The target is a two-component response regulator protein from Pirellulaceae, possibly a single domain of it.

Target sequence: MQSLHVLVIEDDVDFANTLEMTLRASHHHVTVTHNWLSVMAKLRTDDFDLIVADVETPTGNGLTALEFLNQDDAVAKIEKVFVTGRDDAETMRRCREMNAAYLHKTPRVFAELDEFVRSICNTPARVHA

Starting minibinder sequence: NSIRFSELSEDDPDLDAKIRARVREVVDLMFELEVDVKPSPSSSLSEEERKEILADMFARFVKFLLKNGKDLTALDRFEERLRRRLQ

The predicted pose of the binder on its target:
Amino acid sequence: MQSLHVLVIEDDVDFANTLEMTLRASHHHVTVTHNWLSVMAKLRTDDFDLIVADVETPTGNGLTALEFLNQDDAVAKIEKVFVTGRDDAETMRRCREMNAAYLHKTPRVFAELDEFVRSICNTPARVHA
Amino acid sequence: NSIRFSELSEDDPDLDAKIRARVREVVDLMFELEVDVKPSPSSSLSEEERKEILADMFARFVKFLLKNGKDLTALDRFEERLRRRLQ
Repeated sequence: MQSLHVLVIEDDVDFANTLEMTLRASHHHVTVTHNWLSVMAKLRTDDFDLIVADVETPTGNGLTALEFLNQDDAVAKIEKVFVTGRDDAETMRRCREMNAAYLHKTPRVFAELDEFVRSICNTPARVHA
Repeated sequence: NSIRFSELSEDDPDLDAKIRARVREVVDLMFELEVDVKPSPSSSLSEEERKEILADMFARFVKFLLKNGKDLTALDRFEERLRRRLQ
């Protein structure tokens, strides 16, 4: 199984820890942050394969933050999944426009995230061949 | 003398300088508290170079938020949380 370097941005520490444990159980490398300024710092120092993000964060709307960050082509190429309690059409539209996956925060979201990450690892277009 | 991020205005002729000063203060706090700023083992950049790069990105983010009419109070709350950790 391919191991990814995953950057998690989630302000709820317990939820972030559960996301981290889920991903580490599948042998991924996980960096957890709790605000978008920390994400900016990590993107300057490390390389990532996937960003797992909440829309509502203490430093602002995560869709807005990623729209800004995606102006850098290197960041735009990183796979993205939003894990959020928001389920309005605008949020879903903005995820689609940046080619980011969308997962609604339900009790099943951790299994769904693991399934999504596995699909990335198995997709030929996402494997460096 | 420091104004809050939420008090910044696009109409201010000194906007760029105020953004740079405010952003540098927050970046300095992040480095002092070691908030997510540890270097990659492969990085050859000095701490000051890393501060400059982050400050530039953060300043551009602040201008992006202002240009798009977005609320900046979340940045004030983040800075407040950092300052509380110093106490």

All structures and outcomes here were computed, and none was measured in an experiment.

## Design 1: M57Q

Replacing binder residue M57 with glutamine was predicted to weaken binding greatly. In the parent, the best design so far, this helix 2 methionine lay against target M40 and R44. The variant could not be placed reliably on the target. Glutamine is similar in length, but its polar amide probably suited that surface less than a flexible, nonpolar chain did.

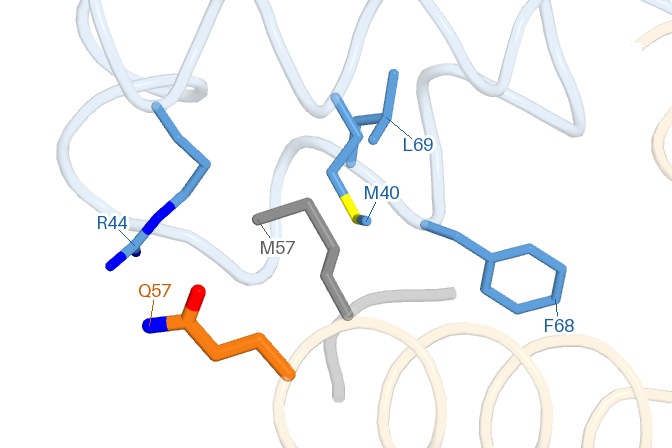
M57Q near target M40, R44, F68 and L69, with the old side chain gray, the new one orange and target residues blue. Each close-up shows one of several predicted models, with close polar atoms joined by dashes; only those that persist from model to model count as bonds in the text.

## Design 2: S40Y+R81D

This pair ranked far worse than the parent. Binder S40, in a loop, had only grazed target T45 and D46, while R81 on helix 3 had rested against target P58. No dependable pose emerged. The bulky tyrosine, the reversed charge or both could have been responsible.

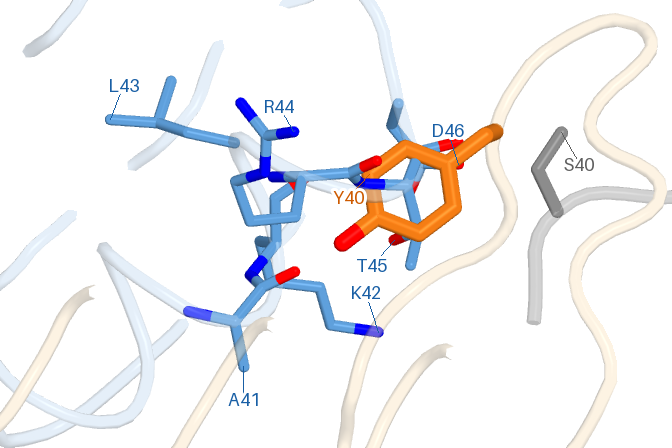
S40Y, with the variant laid onto the earlier pose, beside target residues A41 to D46.

## Design 3: F78Y

With F78Y, the modelled interface deteriorated. The helix 3 phenylalanine had touched target N35, L37 and T59. Tyrosine kept N35 and T59 and formed a hydrogen bond to N35, but lost L37. The new bond apparently did not repay the lost nonpolar contact, a reminder that polar groups must also give up water to enter an interface.

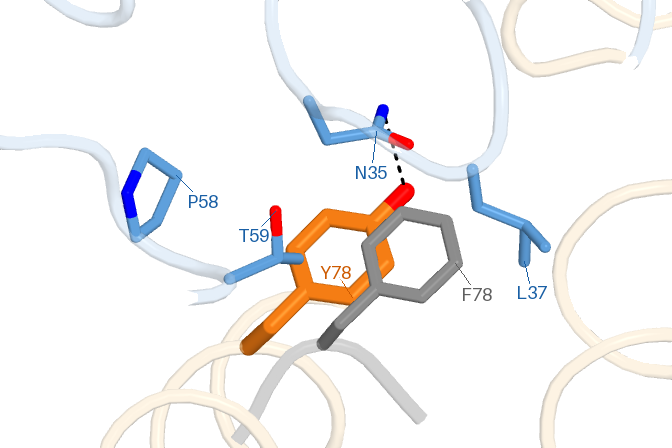
F78Y with target N35, L37, P58 and T59.

## Design 4: F61L

F61L was predicted to diminish binding. From helix 2, the phenylalanine had spanned target M40, A65 and F68. Leucine still met M40 and F68 but no longer reached A65, and binder F58 picked up a contact with M40. Both side chains are hydrophobic, so the likely cost was a less complete fit between the target's helices.

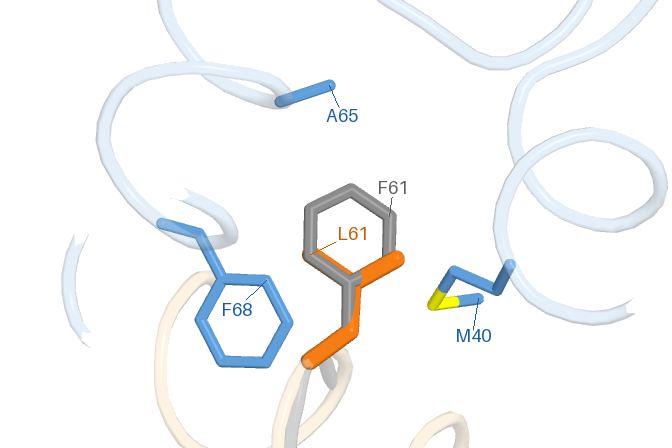
F61L with target M40, A65 and F68.

## Design 5: K38S+M57D

Together, K38S+M57D ranked far worse, and the model found no convincing arrangement for the complex. Binder K38, in a loop, had made no consistent contact, whereas M57 had covered target M40 and R44. Aspartate might seem a natural partner for arginine, but it is short and would bring a charge beside M40. Design 1 made M57D the likelier cause, although it was not tested alone.

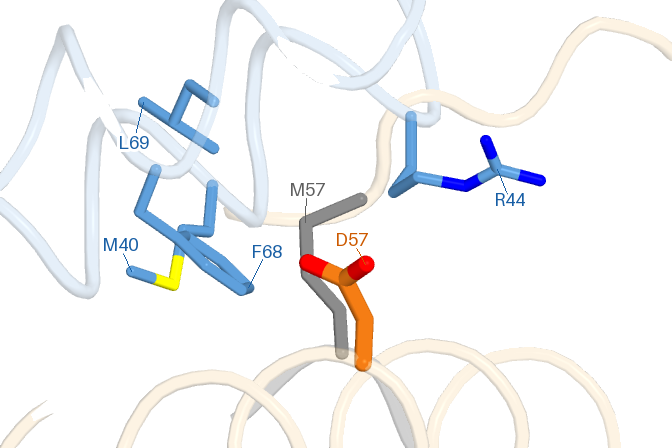
M57D, with the variant laid onto the earlier pose, near target M40, R44, F68 and L69.

## Design 6: F64I

The predicted binding of F64I was about the same as the parent's, so the replacement was not kept. Isoleucine preserved this helix 2 position's contact with target F68. Elsewhere, binder F58, F61 and A74 gained contacts with target M40, W36 and P58, respectively, while binder M30, K70 and F78 lost theirs with target L37, T64 and T59. In this parent, position 64 did not seem to need an aromatic ring.

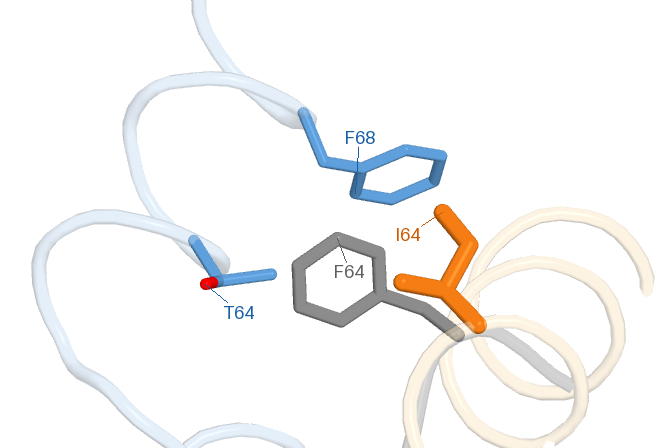
F64I, with the old binder laid onto the new pose, beside target T64 and F68.

## Design 7: L54I+F61L

L54I+F61L was predicted to weaken binding severely. On helix 2, L54 had sat against target M40 and A41, and F61 against target M40, A65 and F68. The variant had no trustworthy pose. Since F61L alone had cost less, L54I appeared to add to the damage, perhaps because isoleucine branches close to the backbone and fits a helical interface differently.

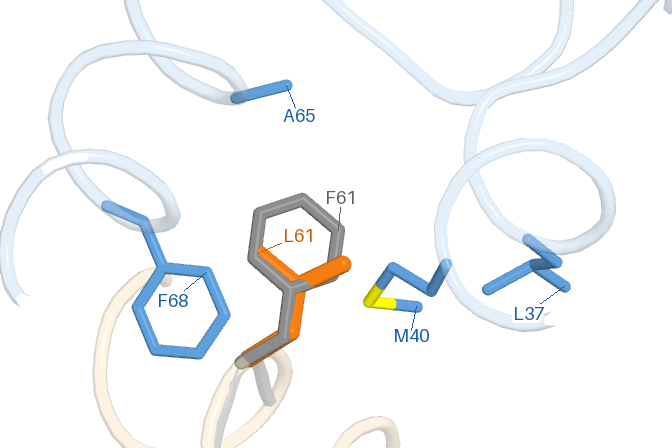
F61L with target L37, M40, A65 and F68.

## Design 8: F58H

The modelled interface deteriorated sharply with F58H. This helix 2 phenylalanine had leaned on target L37, and the histidine variant could not be docked with confidence. Histidine retains a ring, but a smaller and more polar one, which was probably a poor neighbour for leucine.

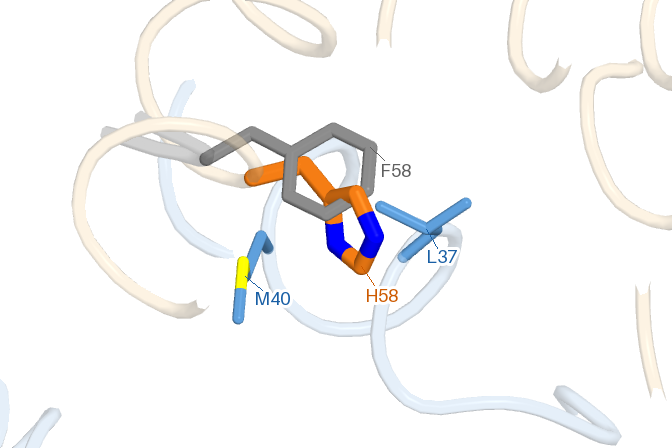
F58H near target L37 and M40.

## Design 9: F64V+K70D

F64V+K70D ranked about level with the parent, which was retained. Valine maintained the contact with target F68, while aspartate lost the contact that the loop residue K70 had made with target T64. Binder F58, F61 and L75 gained contacts with target M40, W36 and L37, respectively, while binder M30 left target L37 and F78 left target T59. As in design 6, a smaller hydrophobic residue at 64 seemed tolerable.

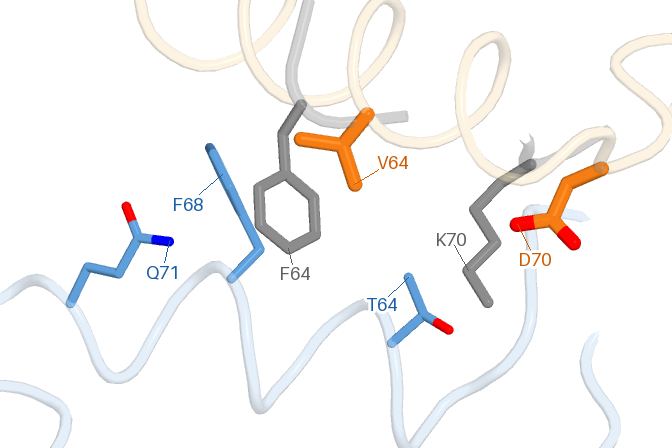
F64V+K70D with target T64, F68 and Q71.

## Design 10: D36L

D36L was predicted to strengthen binding, and this design became the parent. The loop aspartate had hydrogen bonded to target S38. Leucine gave up that bond but stayed against S38, and neighbouring binder V37 gained contacts with target T33 and K42. The loop may have settled in a way that more than repaid the lost bond.

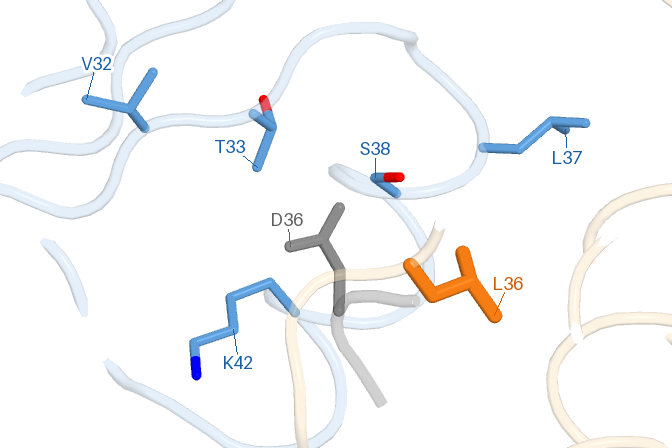
D36L with target V32, T33, L37, S38 and K42.

## Design 11: L54I+M57F

Against the new parent, L54I+M57F ranked far worse. Position 54 exchanged a contact with target L37 for one with A41, while phenylalanine at 57 met target M40 and R44 just as methionine had. These contacts did little to explain so large a drop. Both replacements stayed hydrophobic, so shape may have mattered, but their effects could not be separated.

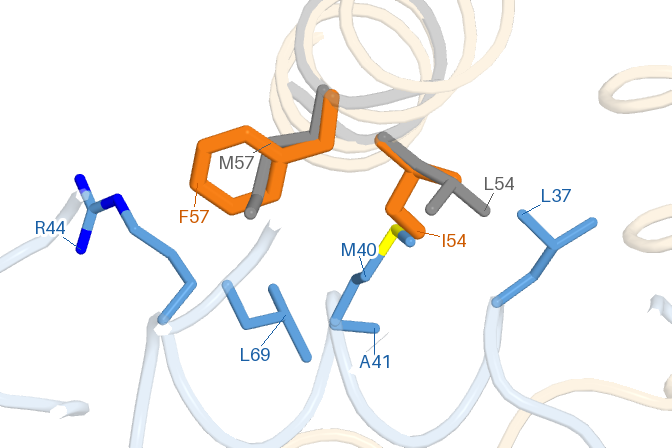
L54I+M57F with target L37, M40, A41, R44 and L69.

## Design 12: F61Q+R81I

A large loss of binding was predicted for F61Q+R81I, and its pose was too uncertain to interpret. Binder F61 had occupied the surface formed by target M40, A65 and F68, whereas R81 only brushed target P58 in this parent. Putting an amide in place of the well-engaged ring was the more plausible cause, though R81I may have contributed.

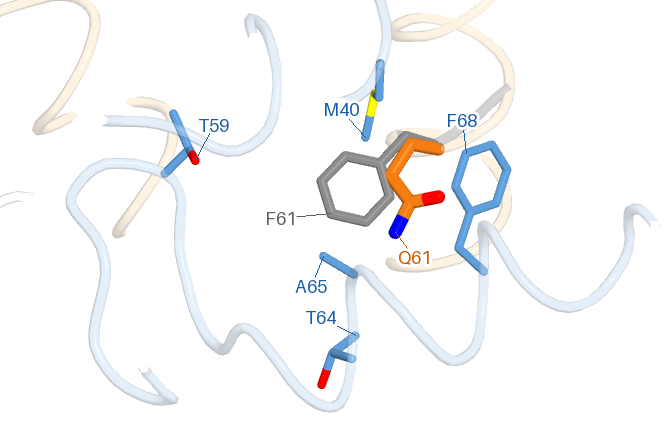
F61Q, with the variant laid onto the earlier pose, near target M40, T59, T64, A65 and F68.

## Design 13: R20E+F61Y

With R20E+F61Y, the modelled interface improved, and both replacements were carried forward. Position 20, on helix 1, had no lasting target contact before or after. Tyrosine at 61 kept the contacts with target M40, A65 and F68, consistent with a preference for a large ring there.

Elsewhere, binder D56 formed a salt bridge with target R44, although binder R60 also brought its positive charge near that arginine. Binder L45 reached target T45, and V37 lost target K42. Neither replacement could be credited alone.

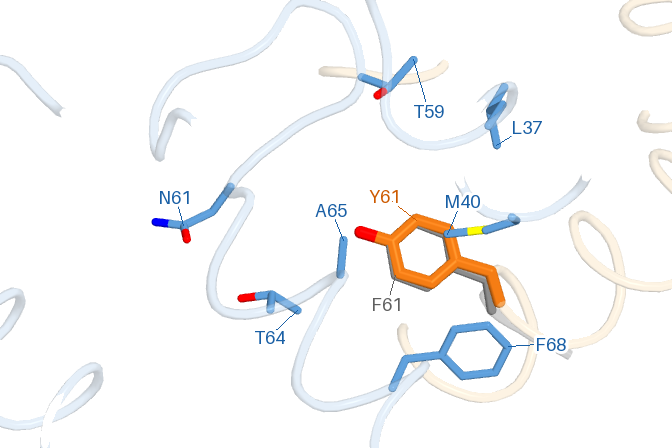
F61Y with target L37, M40, T59, N61, T64, A65 and F68.

## Design 14: L75R

L75R was predicted to diminish binding substantially. The helix 3 leucine had only skimmed target T59. Arginine formed a hydrogen bond to the T59 backbone, while binder F78 lost its contact with target P58. The long, charged side chain may have disturbed how helix 3 sat on this target loop. As in design 3, an added hydrogen bond did not ensure a gain.

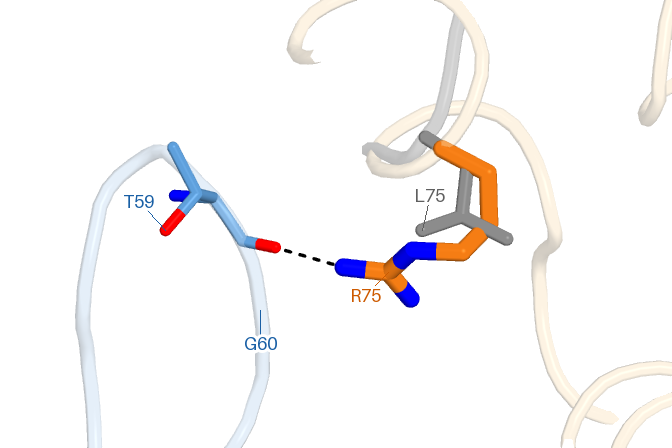
L75R with target T59 and G60.

## Design 15: M30Q+F64I

The combination M30Q+F64I ranked far worse and yielded no reliable pose. Binder M30, on helix 1, had contacted target L37, and F64 in this parent had touched target E67, F68 and Q71. The earlier tolerance of F64I cast suspicion on the polar glutamine. However, F64 now covered more of the target, so that result might not have carried over.

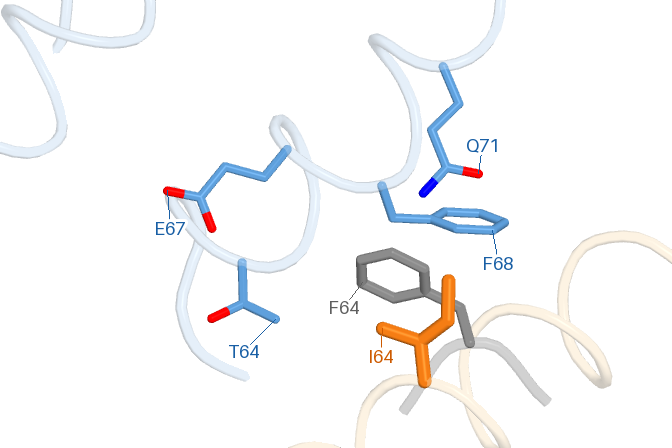
F64I with target T64, E67, F68 and Q71.

## Design 16: F64S+A74E

The modelled interface deteriorated greatly with F64S+A74E, and the binder's placement became uncertain. Serine removed the ring that had met target E67, F68 and Q71, without supplying the nonpolar bulk of isoleucine or valine. Glutamate added size and charge on helix 3, where A74 had lightly touched target P58, T59 and G60. Either could have been costly.

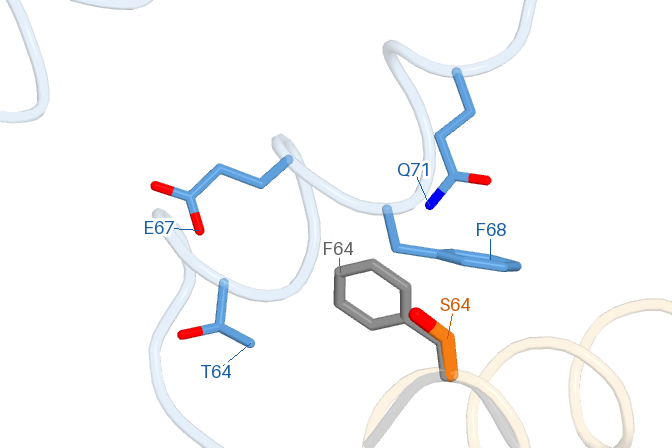
F64S, with the variant laid onto the earlier pose, near target T64, E67, F68 and Q71.

## Design 17: L36D+F78I

L36D+F78I was predicted to boost binding and became the parent. Where leucine had only grazed target S38, the restored aspartate hydrogen bonded to it and formed a salt bridge with target K42. Isoleucine at 78 kept target N35, L37 and T59 but released P58.

The pose also shifted. Binder F58 gained target M40, L75 gained target L37, and R77 hydrogen bonded to the backbone of target P58. Binder M30 and L45 lost their contacts with target L37 and T45, and K38 lost a backbone hydrogen bond to target K42. Aspartate had ranked below leucine in design 10, so its value may depend on the pose, or F78I may have outweighed its cost.

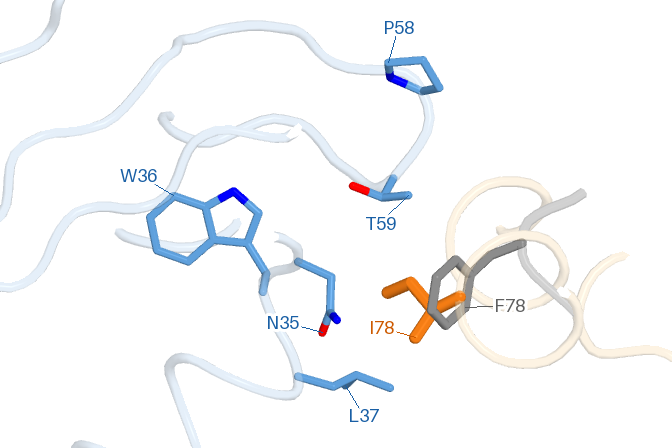
F78I with target N35, W36, L37, P58 and T59.

## Design 18: I53Y+K70H

I53Y+K70H left predicted binding essentially unchanged and was not adopted. Tyrosine on helix 2 kept the contact with target R44. Histidine kept target T64 and removed the like-charge approach of K70 to target R94. Binder M30, P39 and L45 gained contacts with target L37, T45 and R44, respectively, but M57 and F58 lost target M40, and F64 lost target E67. These changes may have cancelled out.

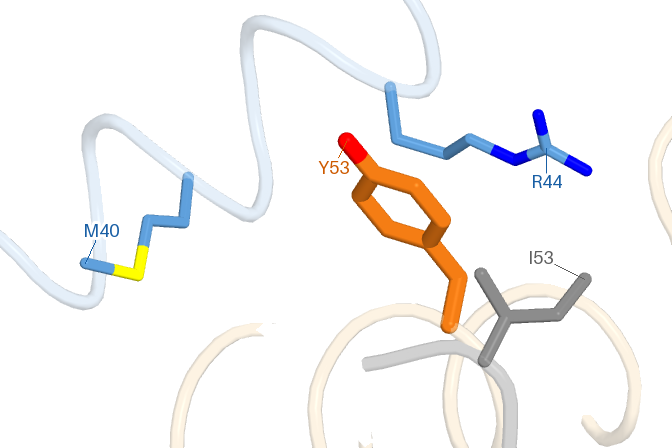
I53Y with target M40 and R44.

## Design 19: K38Y+R77D

K38Y+R77D ranked worse than the parent. Position 38 made only glancing contact with target T45 as either residue. On helix 3, R77 had lain along target P58 and hydrogen bonded to its backbone, whereas aspartate scarcely reached it. Aspartate is too short to substitute and cannot donate that bond, which probably explained the loss, although K38Y was not ruled out.

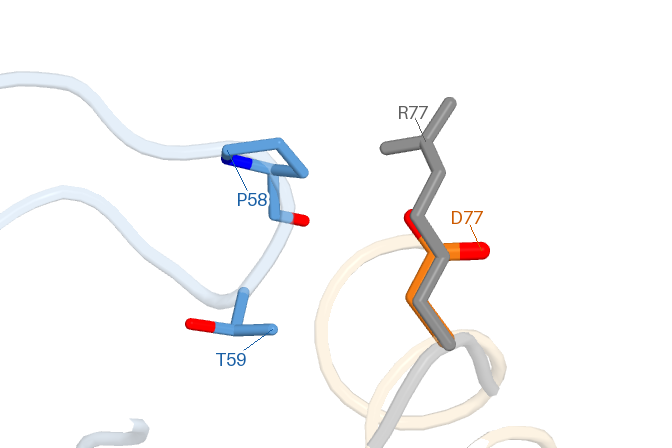
R77D with target P58 and T59.

## What the predictions favor

Design 17 was the best overall and ranked far better than the start. With position 36 back to aspartate, it differed from the starting binder by R20E+F61Y+F78I.

Final sequence: NSIRFSELSEDDPDLDAKIEARVREVVDLMFELEVDVKPSPSSSLSEEERKEILADMFARYVKFLLKNGKDLTALDRIEERLRRRLQ

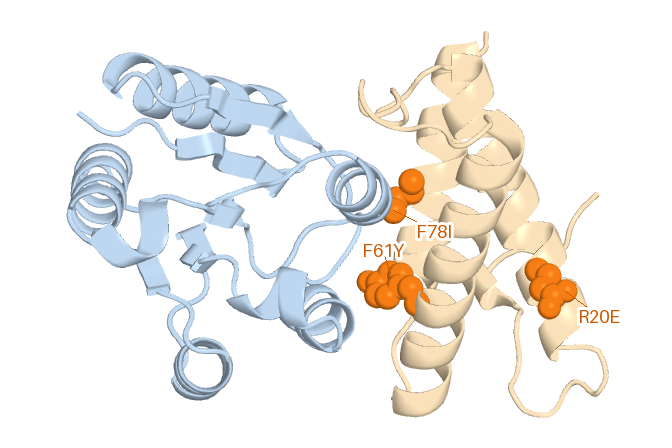
The final complex, with the target pale blue, the binder pale orange and side chains that differ from the start as orange spheres.

The predictions favor a hydrophobic face on binder helix 2 covering target L37, M40, A41, A65 and F68. That means leucine at 54, methionine at 57, phenylalanine at 58 and a large aromatic residue at 61, which was tyrosine in the best design. Position 64 suits a hydrophobic side chain against target F68, with smaller ones tolerated in the starting binder. On helix 3, they favor nonpolar residues at 75 and 78 beside target L37.

Polar contacts in the best design surrounded this core: binder D36 with target S38 and K42, R77 with the backbone of target P58, and R81 in a salt bridge with target D11. None was shown to be beneficial on its own.

The predictions argue against polar replacements at 57 and 58, a smaller side chain at 61, arginine at 75 and tyrosine at 78. Paired replacements also cast doubt on isoleucine at 54 and aspartate at 77. Above all, they favor keeping the target's nonpolar patch closely covered, even when an alternative offers a new hydrogen bond.